Scientist: The target is a DUF4279 domain-containing protein from Amycolatopsis: MGEIDYRTQGSWAKVSLRVPLGALSLEQVERIVGRPTDLDGRGRPSDHWWIVDFYGKEGESLERQLDLLAEMICTYREGLIEVGRQADGINVFIGWEPRRGQDSVGFDANLISSLAEIGGRIILDIMTDDCDHDCESIS

The starting nanobody, numbered sequentially along its chain, is: EVQLVESGGGLVQAGGSLRLSCAASGSDFDPDLMGWYRQAPGKQRVVVASIYDDGITYYSNSVKGRFTISRDNAKNTVYLQMNSLKPEDTAVYYCWLRTLSLEEYWGQGTQVTVSS

A model of the two together, with the target as the first chain:
């Protein structure tokens, strides 16, 4: 009986859309976009950011989260275009632990066009397992 | 300005446990990711574990199942529970914090020594 299921050792991803408030108040950004900010880990709005999280408790795949992002941008297109002009940018933050050996992520043309329209950029925060002591034991 | 203050390091026998703590203080910062790196003598500083504001965690493969990271968002404090310690866990452990604006801050480091 194996105590380790190697098939469950895999990647995770966290996608969020993040807008720094800058000179705008949270209420102003929420009004422009037409959607309230998601709450932070303390159950409160962030002091300096308007944020939408696409990661669910079920651990939706990176691909699914990107689909949800595209739907959200489509739903709030006019507001996001406007806030992209007024705020100090719109960031798509992707925290990602890829599968070992090889993994990949794709961005389709619809998402790329939507991001360009709102002035958004992608920030990939990739978690890698660096060698610290096991590599030196192999000679 | 953000300051990170670590505590909890020390000497422990193999198989033992230690708990590290790191409190972040300062004004006008928005912590996103907090975590621990370690650096053994003559080696690169490498990630041990990290935890997002919403509780999503990452662990290096060398510590999965033995170490547990947690955070108290109200106190801006991150913890590392280290169980089943091995001599190869000997290193200086650094608290690390990255803000929503991607600014990084480091603690001074705390020595963990695991004797066989």
């Amino acid at each position: 009986m194996g105590e380790i299921d190697y098939r469950t050792q895999g990647s995770w991803a966290k996608v969020s859309l993040r807008v720094p408030l800058g000179a705008l108040s949270l209420e102003q950004v929420e009004r422009i976009v037409g959607r309230p900010t998601d709450l932070d880990g303390r159950g409160r709005p962030s002091d300096h950011w308007w944020i939408v999280d696409f990661y669910g408790k079920e651990g939706e795949s990176l691909e699914r989260q990107l689909d949800l992002l595209a739907e959200m941008i489509c739903t709030y297109r006019e507001g996001l275009i406007e806030v992209g002009r007024q705020a100090d940018g719109i960031n798509v933050f992707i925290g990602w632990e890829p599968r070992r050996g090889q993994d990949s992520v794709g961005f389709d043309a619809n998402l790329i066009s939507s991001l360009a329209e709102i002035g958004g950029r992608i920030i990939l925060d990739i978690m890698t397992d660096d060698c610290d002591h096991d590599c030196e034991s192999i000679s | 300005e953000v300051q990170l203050v670590e505590s909890g390091g020390g000497l422990v026998q193999a198989g033992g446990s230690l708990r590290l703590s790191c409190a972040a203080s300062g004004s006008d910062f928005d912590p996103d990711l907090m975590g621990w790196y370690r650096q053994a003598p003559g080696k690169q500083r490498v990630v041990v574990a990290s935890i997002y504001d919403d509780g999503i965690t990452y662990y290096s493969n060398s510590v999965k199942g033995r170490f547990t990271i947690s955070r108290d968002n109200a106190k801006n404090t991150v913890y590392l529970q280290m169980n089943s310690l091995k001599p190869e866990d000997t290193a200086v452990y650094y608290c690390w914090l990255r803000t929503l604006s991607l600014e990084e801050y480091w603690g001074q480091g705390t020595q963990v020594t695991v004797s066989s």

Colleague: All structures and outcomes here are computed rather than measured, reflecting how a model judges each variant's predicted interface.

Scientist: What does L33I/Y58F do to the binder?

Colleague: The modelled interface improves, making this the running best. In CDR2, F58 loses tyrosine's hydrogen bonds to the backbone of target T128 and D129, but rests against both, along with E97 and M127. Binder S60 gains a hydrogen bond to target D129, while binder K64 loses its salt bridge to target E97. Position 33 in CDR1 stays peripheral, though neither substitution can be credited alone.

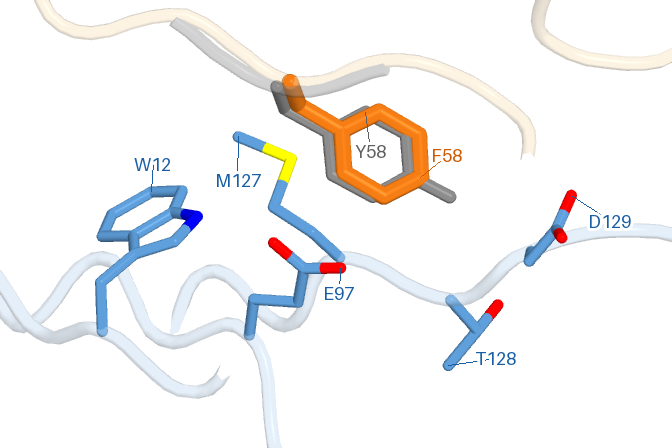
Y58F near target E97, M127, T128 and D129, with the old side chain gray, the new one orange and target residues blue. In every panel, a dashed line is a polar contact in that particular model; the text goes by what most predictions agree on, which may be fewer bonds.

Scientist: What about D28G in CDR1?

Colleague: It performs about the same in silico, so D28 stays. Glycine gives up most of the contact with target H48, which suggests that contact matters little.

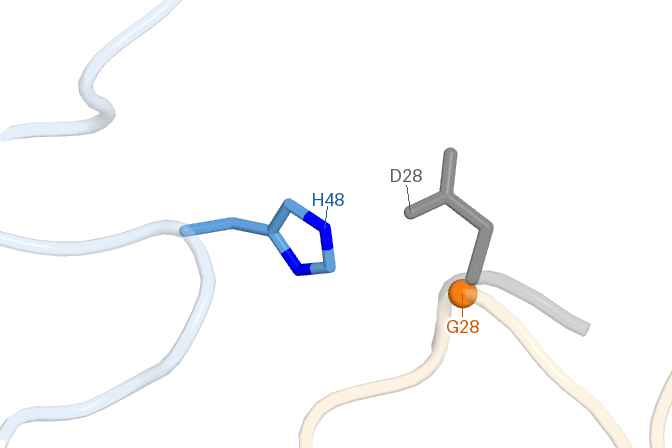
D28G beside target H48.

Scientist: And S50N in CDR2?

Colleague: The modelled interface is essentially unchanged, and S50 stays. Serine and asparagine both merely graze target M127.

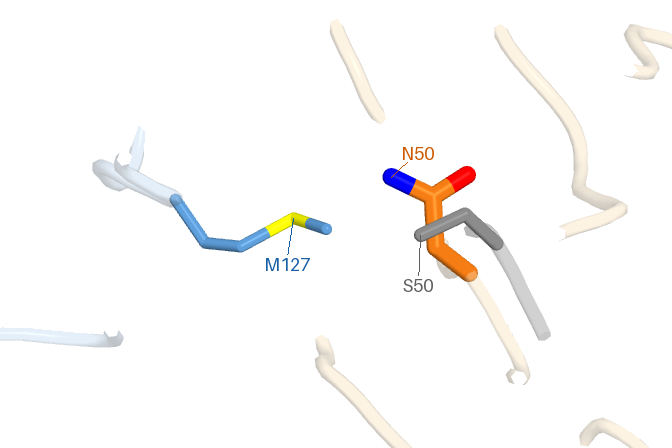
S50N beside target M127.

Scientist: How does Y52D fare, also in CDR2?

Colleague: It underperforms badly in silico and is dropped. Binder Y52 nestles among target W12, K14, F93 and M127 and hydrogen-bonds to D125. Aspartate offers only a salt bridge to target K14, apparently poor compensation for the ring's broad contact.

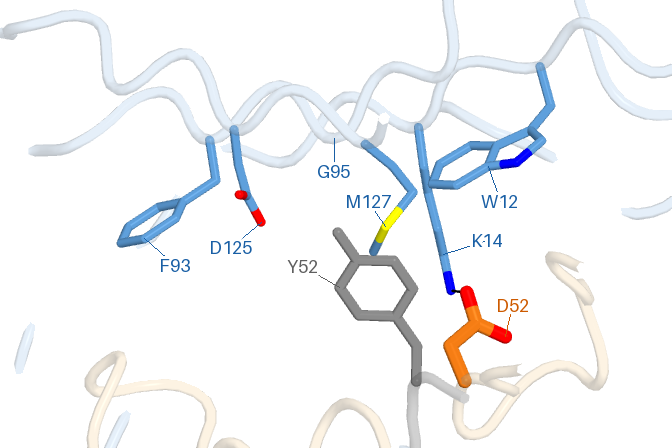
Y52D among target W12, K14, F93, D125 and M127.

Scientist: What comes of D54Q/F58I?

Colleague: The modelled interface deteriorates, so neither is kept. In CDR2, Q54 trades a salt bridge with target K14 for a hydrogen bond and contact with target Y55. Binder I58 touches target W12 and M127 but leaves E97, T128 and D129. Either loss could be responsible.

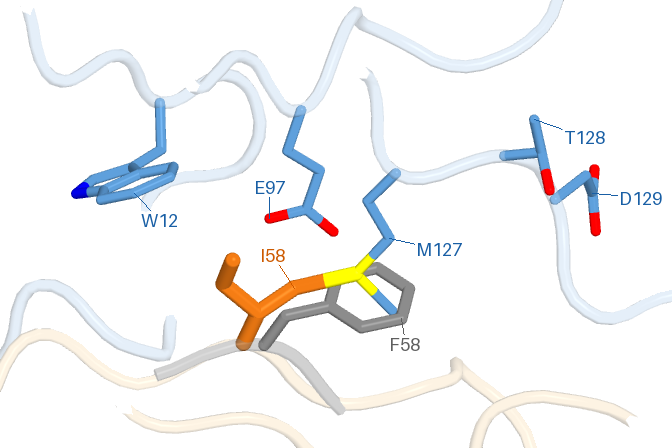
F58I near target W12, E97, M127, T128 and D129.

Scientist: And D32Q/D54W?

Colleague: This pair underperforms the running best by a wide margin in silico. The binder loses salt bridges from D32 in CDR1 to target R18 and from D54 to target K14. The pose shifts, with glutamine against target F93 and tryptophan by R18, D40 and G41. The target's basic residues may prefer acidic partners, and both aspartates stay.

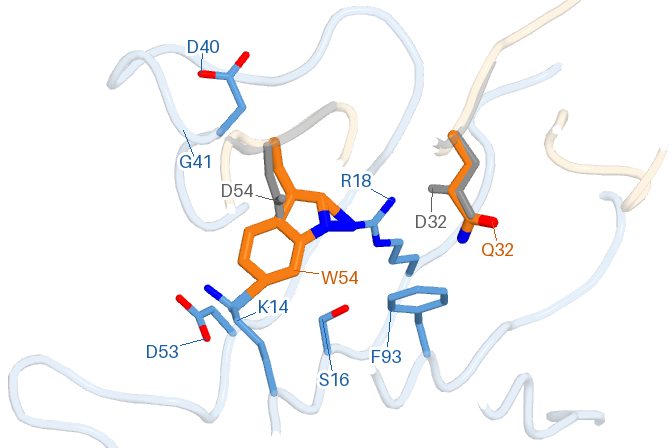
D32Q/D54W near target K14, R18, D40, G41 and F93, with the old binder laid onto the new pose.

Scientist: What happens with Y52N/S101D?

Colleague: The modelled interface deteriorates sharply, and the pair is discarded. Asparagine loses the tyrosine's contacts, only brushing target K14. In CDR3, D101 gains hydrogen bonds to target H48 and W49, where serine hardly reached W49. Given Y52D, the missing ring is the likelier cause.

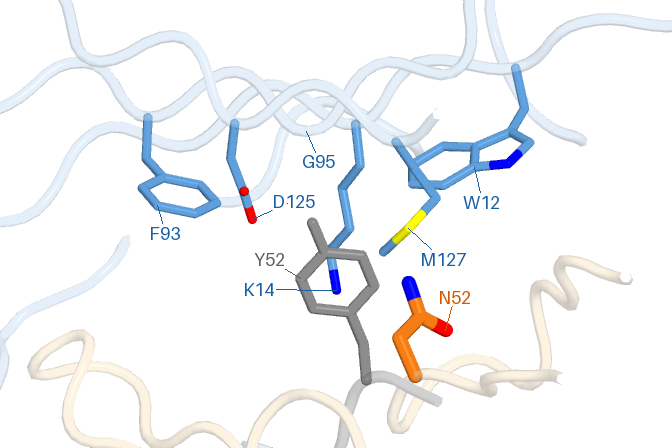
Y52N among target W12, K14, F93, D125 and M127.

Scientist: How about L100F/S101D?

Colleague: It outperforms in silico and becomes the running best. In CDR3, F100 keeps leucine's contacts with target R18 and W49 and also reaches I51, while binder D101 settles against target W49. Binder I33 also meets target M127 more closely. A larger, flat side chain plausibly suits the nonpolar patch at target W49 and I51, but this trial doesn't separate the substitutions.

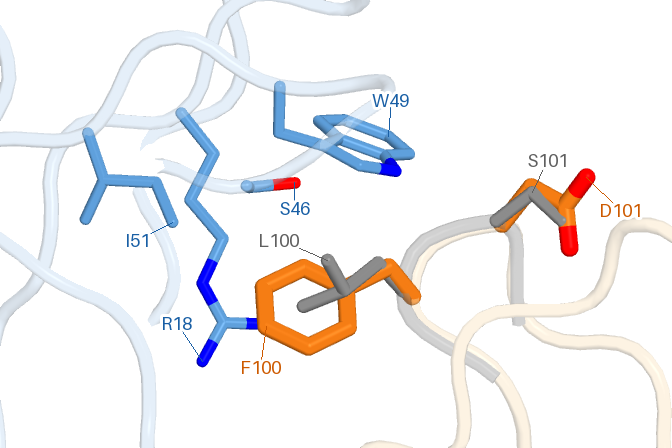
L100F/S101D near target R18, S46, W49 and I51.

Scientist: What does Y52L/F100L give?

Colleague: A much poorer modelled interface, so the running best stands. Of the tyrosine's partners, L52 retains only target W12, and the return to L100 loses target I51. Being hydrophobic seems insufficient at binder position 52, although the reversal may contribute.

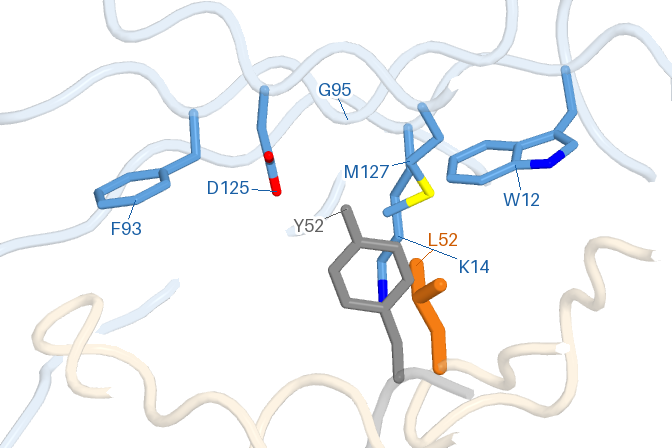
Y52L among target W12, K14, F93, D125 and M127.

Scientist: And Y52W/F58R?

Colleague: In silico it underperforms heavily and is set aside. Tryptophan still covers target W12, K14 and F93 but loses M127 and the hydrogen bond to D125. Arginine forms a salt bridge with target E97 and touches W12 and M127, while leaving T128 and D129. Another aromatic may not replace tyrosine, though F58R clouds that inference.

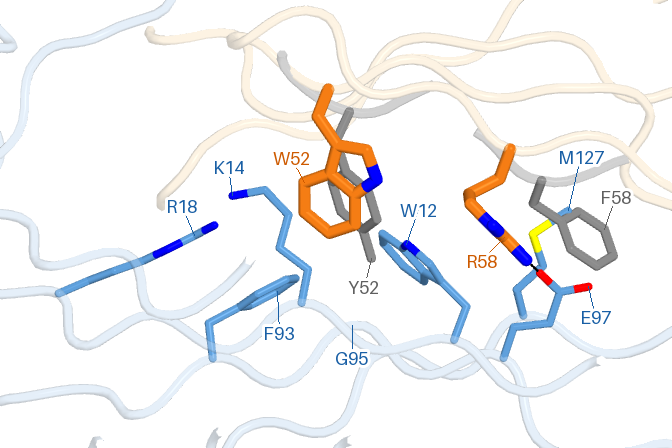
Y52W/F58R near target W12, K14, F93, E97 and M127.

Scientist: What about I33V/S50T?

Colleague: The modelled interface holds roughly level, and neither is carried forward. Binder I33 touches target M127 and S50 skims it, whereas their replacements make no consistent contact. Those contacts appear dispensable.

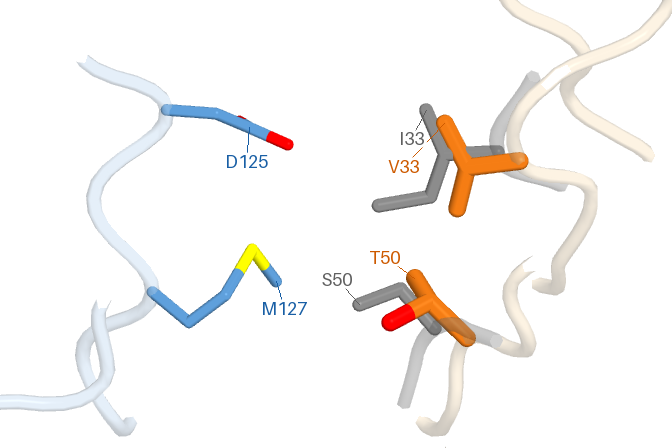
I33V/S50T near target D125 and M127.

Scientist: How does I56F in CDR2 do?

Colleague: The modelled interface improves, and F56 joins the running best. Phenylalanine keeps isoleucine's contacts with target W12, K14 and Y55 and extends to Y6 and R7 in a helix. The backbones of binder D54 and T57 also gain hydrogen bonds to target R7. The larger ring seems to suit these aromatic surroundings and help seat the loop against the helix.

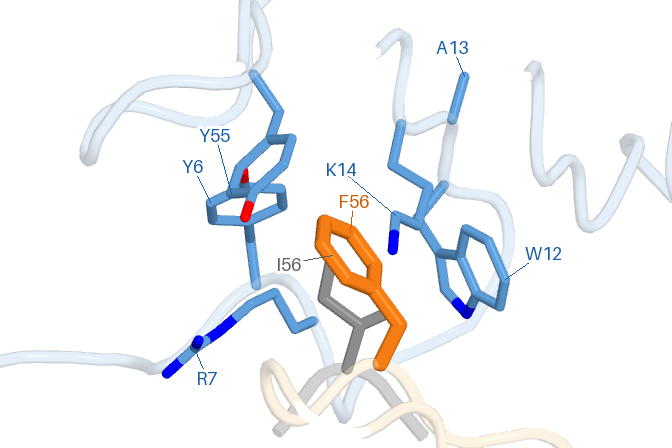
I56F among target Y6, R7, W12, K14 and Y55.

Scientist: What follows from F56V/F58Y?

Colleague: It underperforms markedly in silico, so both phenylalanines stay. Valine doesn't reach target Y6 or R7, and the loop's backbone hydrogen bonds to R7 disappear. Binder Y58 hydrogen-bonds to the backbone of target T128 but no longer lies against D129. Losing the helix probably matters, though both substitutions may contribute.

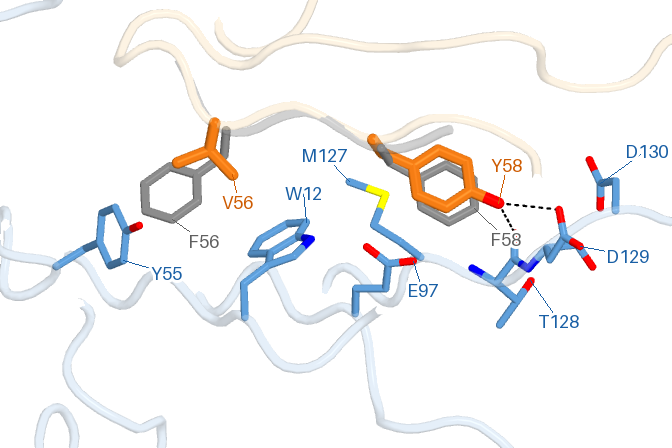
F56V/F58Y near target W12, Y55, E97, M127 and T128.

Scientist: And Y52L/F56Y?

Colleague: The modelled interface deteriorates greatly, and both are rejected. Leucine again keeps only target W12. The pose shifts, and binder Y56 leaves the helix, touching target W12 and M127 and hydrogen-bonding to E97. With Y52 also gone, the added hydroxyl can't be judged alone.

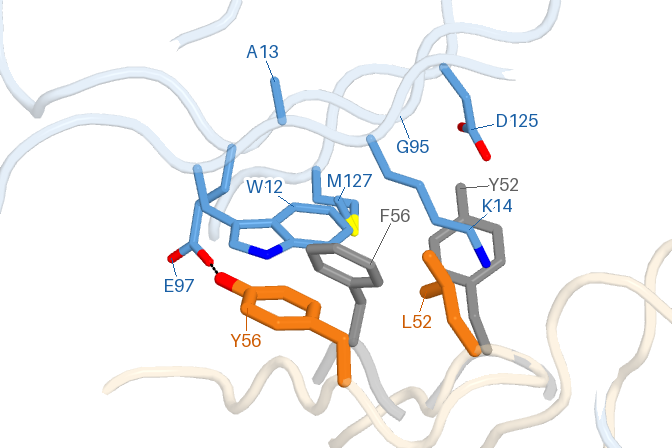
Y52L/F56Y near target W12, K14, E97, D125 and M127.

Scientist: What does R98M in CDR3 do?

Colleague: It underperforms severely in silico, so R98 stays. Methionine leans on target F93 but cannot replace arginine's salt bridge to target D125, and some contacts elsewhere lapse too. That suggests this acidic strand residue needs a positive partner.

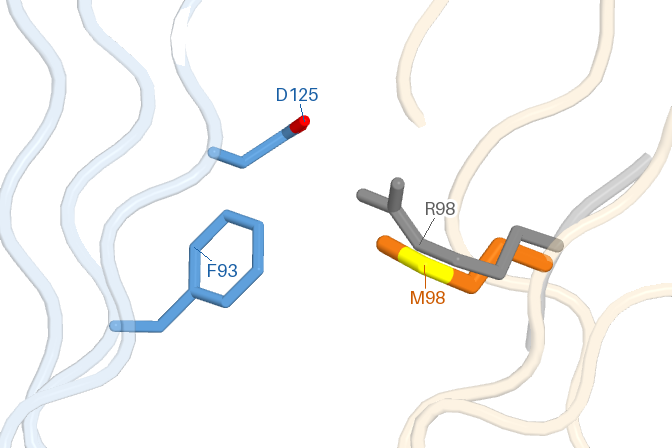
R98M beside target F93 and D125.

Scientist: How about T57N in CDR2?

Colleague: It roughly ties with the running best in silico and isn't adopted. Asparagine adds contact with target T8. The hydrogen bonds to target R7 and W12 persist and use the binder's backbone, which may explain the tolerance.

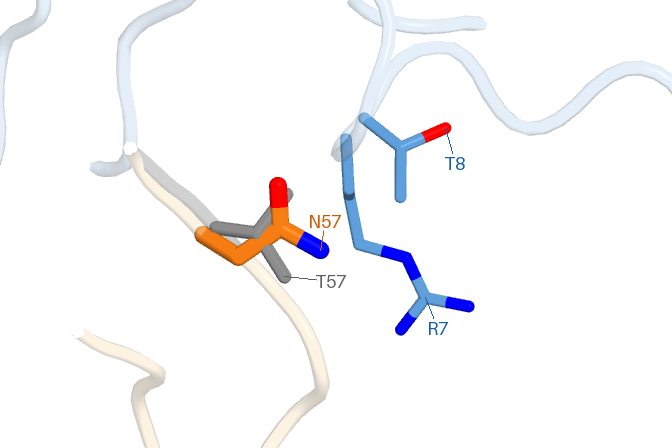
T57N beside target R7 and T8.

Scientist: And Y52S/R98G?

Colleague: The modelled interface deteriorates drastically, and the pair is dropped. The model cannot place this binder reliably, so new contacts can't be read. The substitutions remove the tyrosine ring and both side chains that bond to target D125, consistent with the separate losses at these positions.

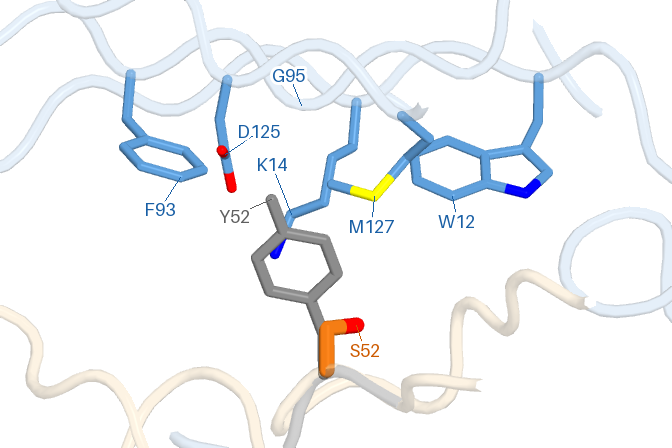
Y52S near target W12, K14, F93, D125 and M127, with the variant laid onto the earlier design's pose.

Scientist: What happens with I33P/T57V?

Colleague: It underperforms in silico and isn't kept. Valine preserves the backbone hydrogen bonds to target R7 and W12 and adds contact with T8. Proline, like isoleucine in the running best, hardly meets the target, but binder D30 stops resting against target H48 and W49. Proline may distort CDR1, although valine's part isn't isolated.

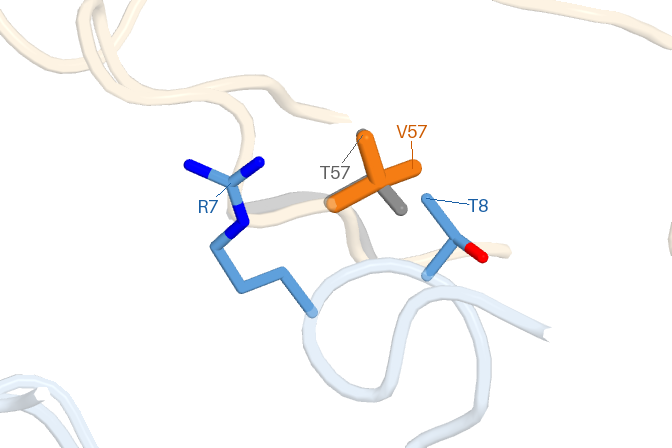
T57V beside target R7 and T8.

Scientist: Which design is best overall?

Colleague: The one carrying L33I/I56F/Y58F/L100F/S101D, which far outperforms the start in silico and has a confidently predicted interface: EVQLVESGGGLVQAGGSLRLSCAASGSDFDPDIMGWYRQAPGKQRVVVASIYDDGFTFYSNSVKGRFTISRDNAKNTVYLQMNSLKPEDTAVYYCWLRTFDLEEYWGQGTQVTVSS

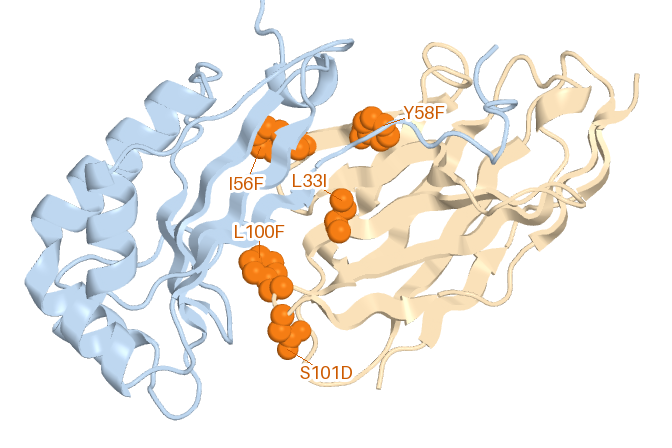
The final complex, with the target pale blue, the binder pale orange and side chains that differ from the start as orange spheres.

Scientist: So what does this target want from a binder?

Colleague: The predictions favor an aromatic CDR2 supported by matched charges. Single substitutions make the clearest case for binder Y52, spanning target W12, K14, F93 and M127 while bonding to D125; binder R98, pairing with that same aspartate; and binder F56, reaching target Y6 and R7.

Paired substitutions give less direct support to binder F58 along target M127 to D129, binder F100 and D101 around target W49, and binder D32 and D54 opposite target R18 and K14. Binder positions 28, 50 and 57 look more tolerant.

The predictions argue against replacing the binder's Y52, neutralizing R98 and, less certainly, shrinking F56, removing the acids at 32 and 54, or putting proline at 33.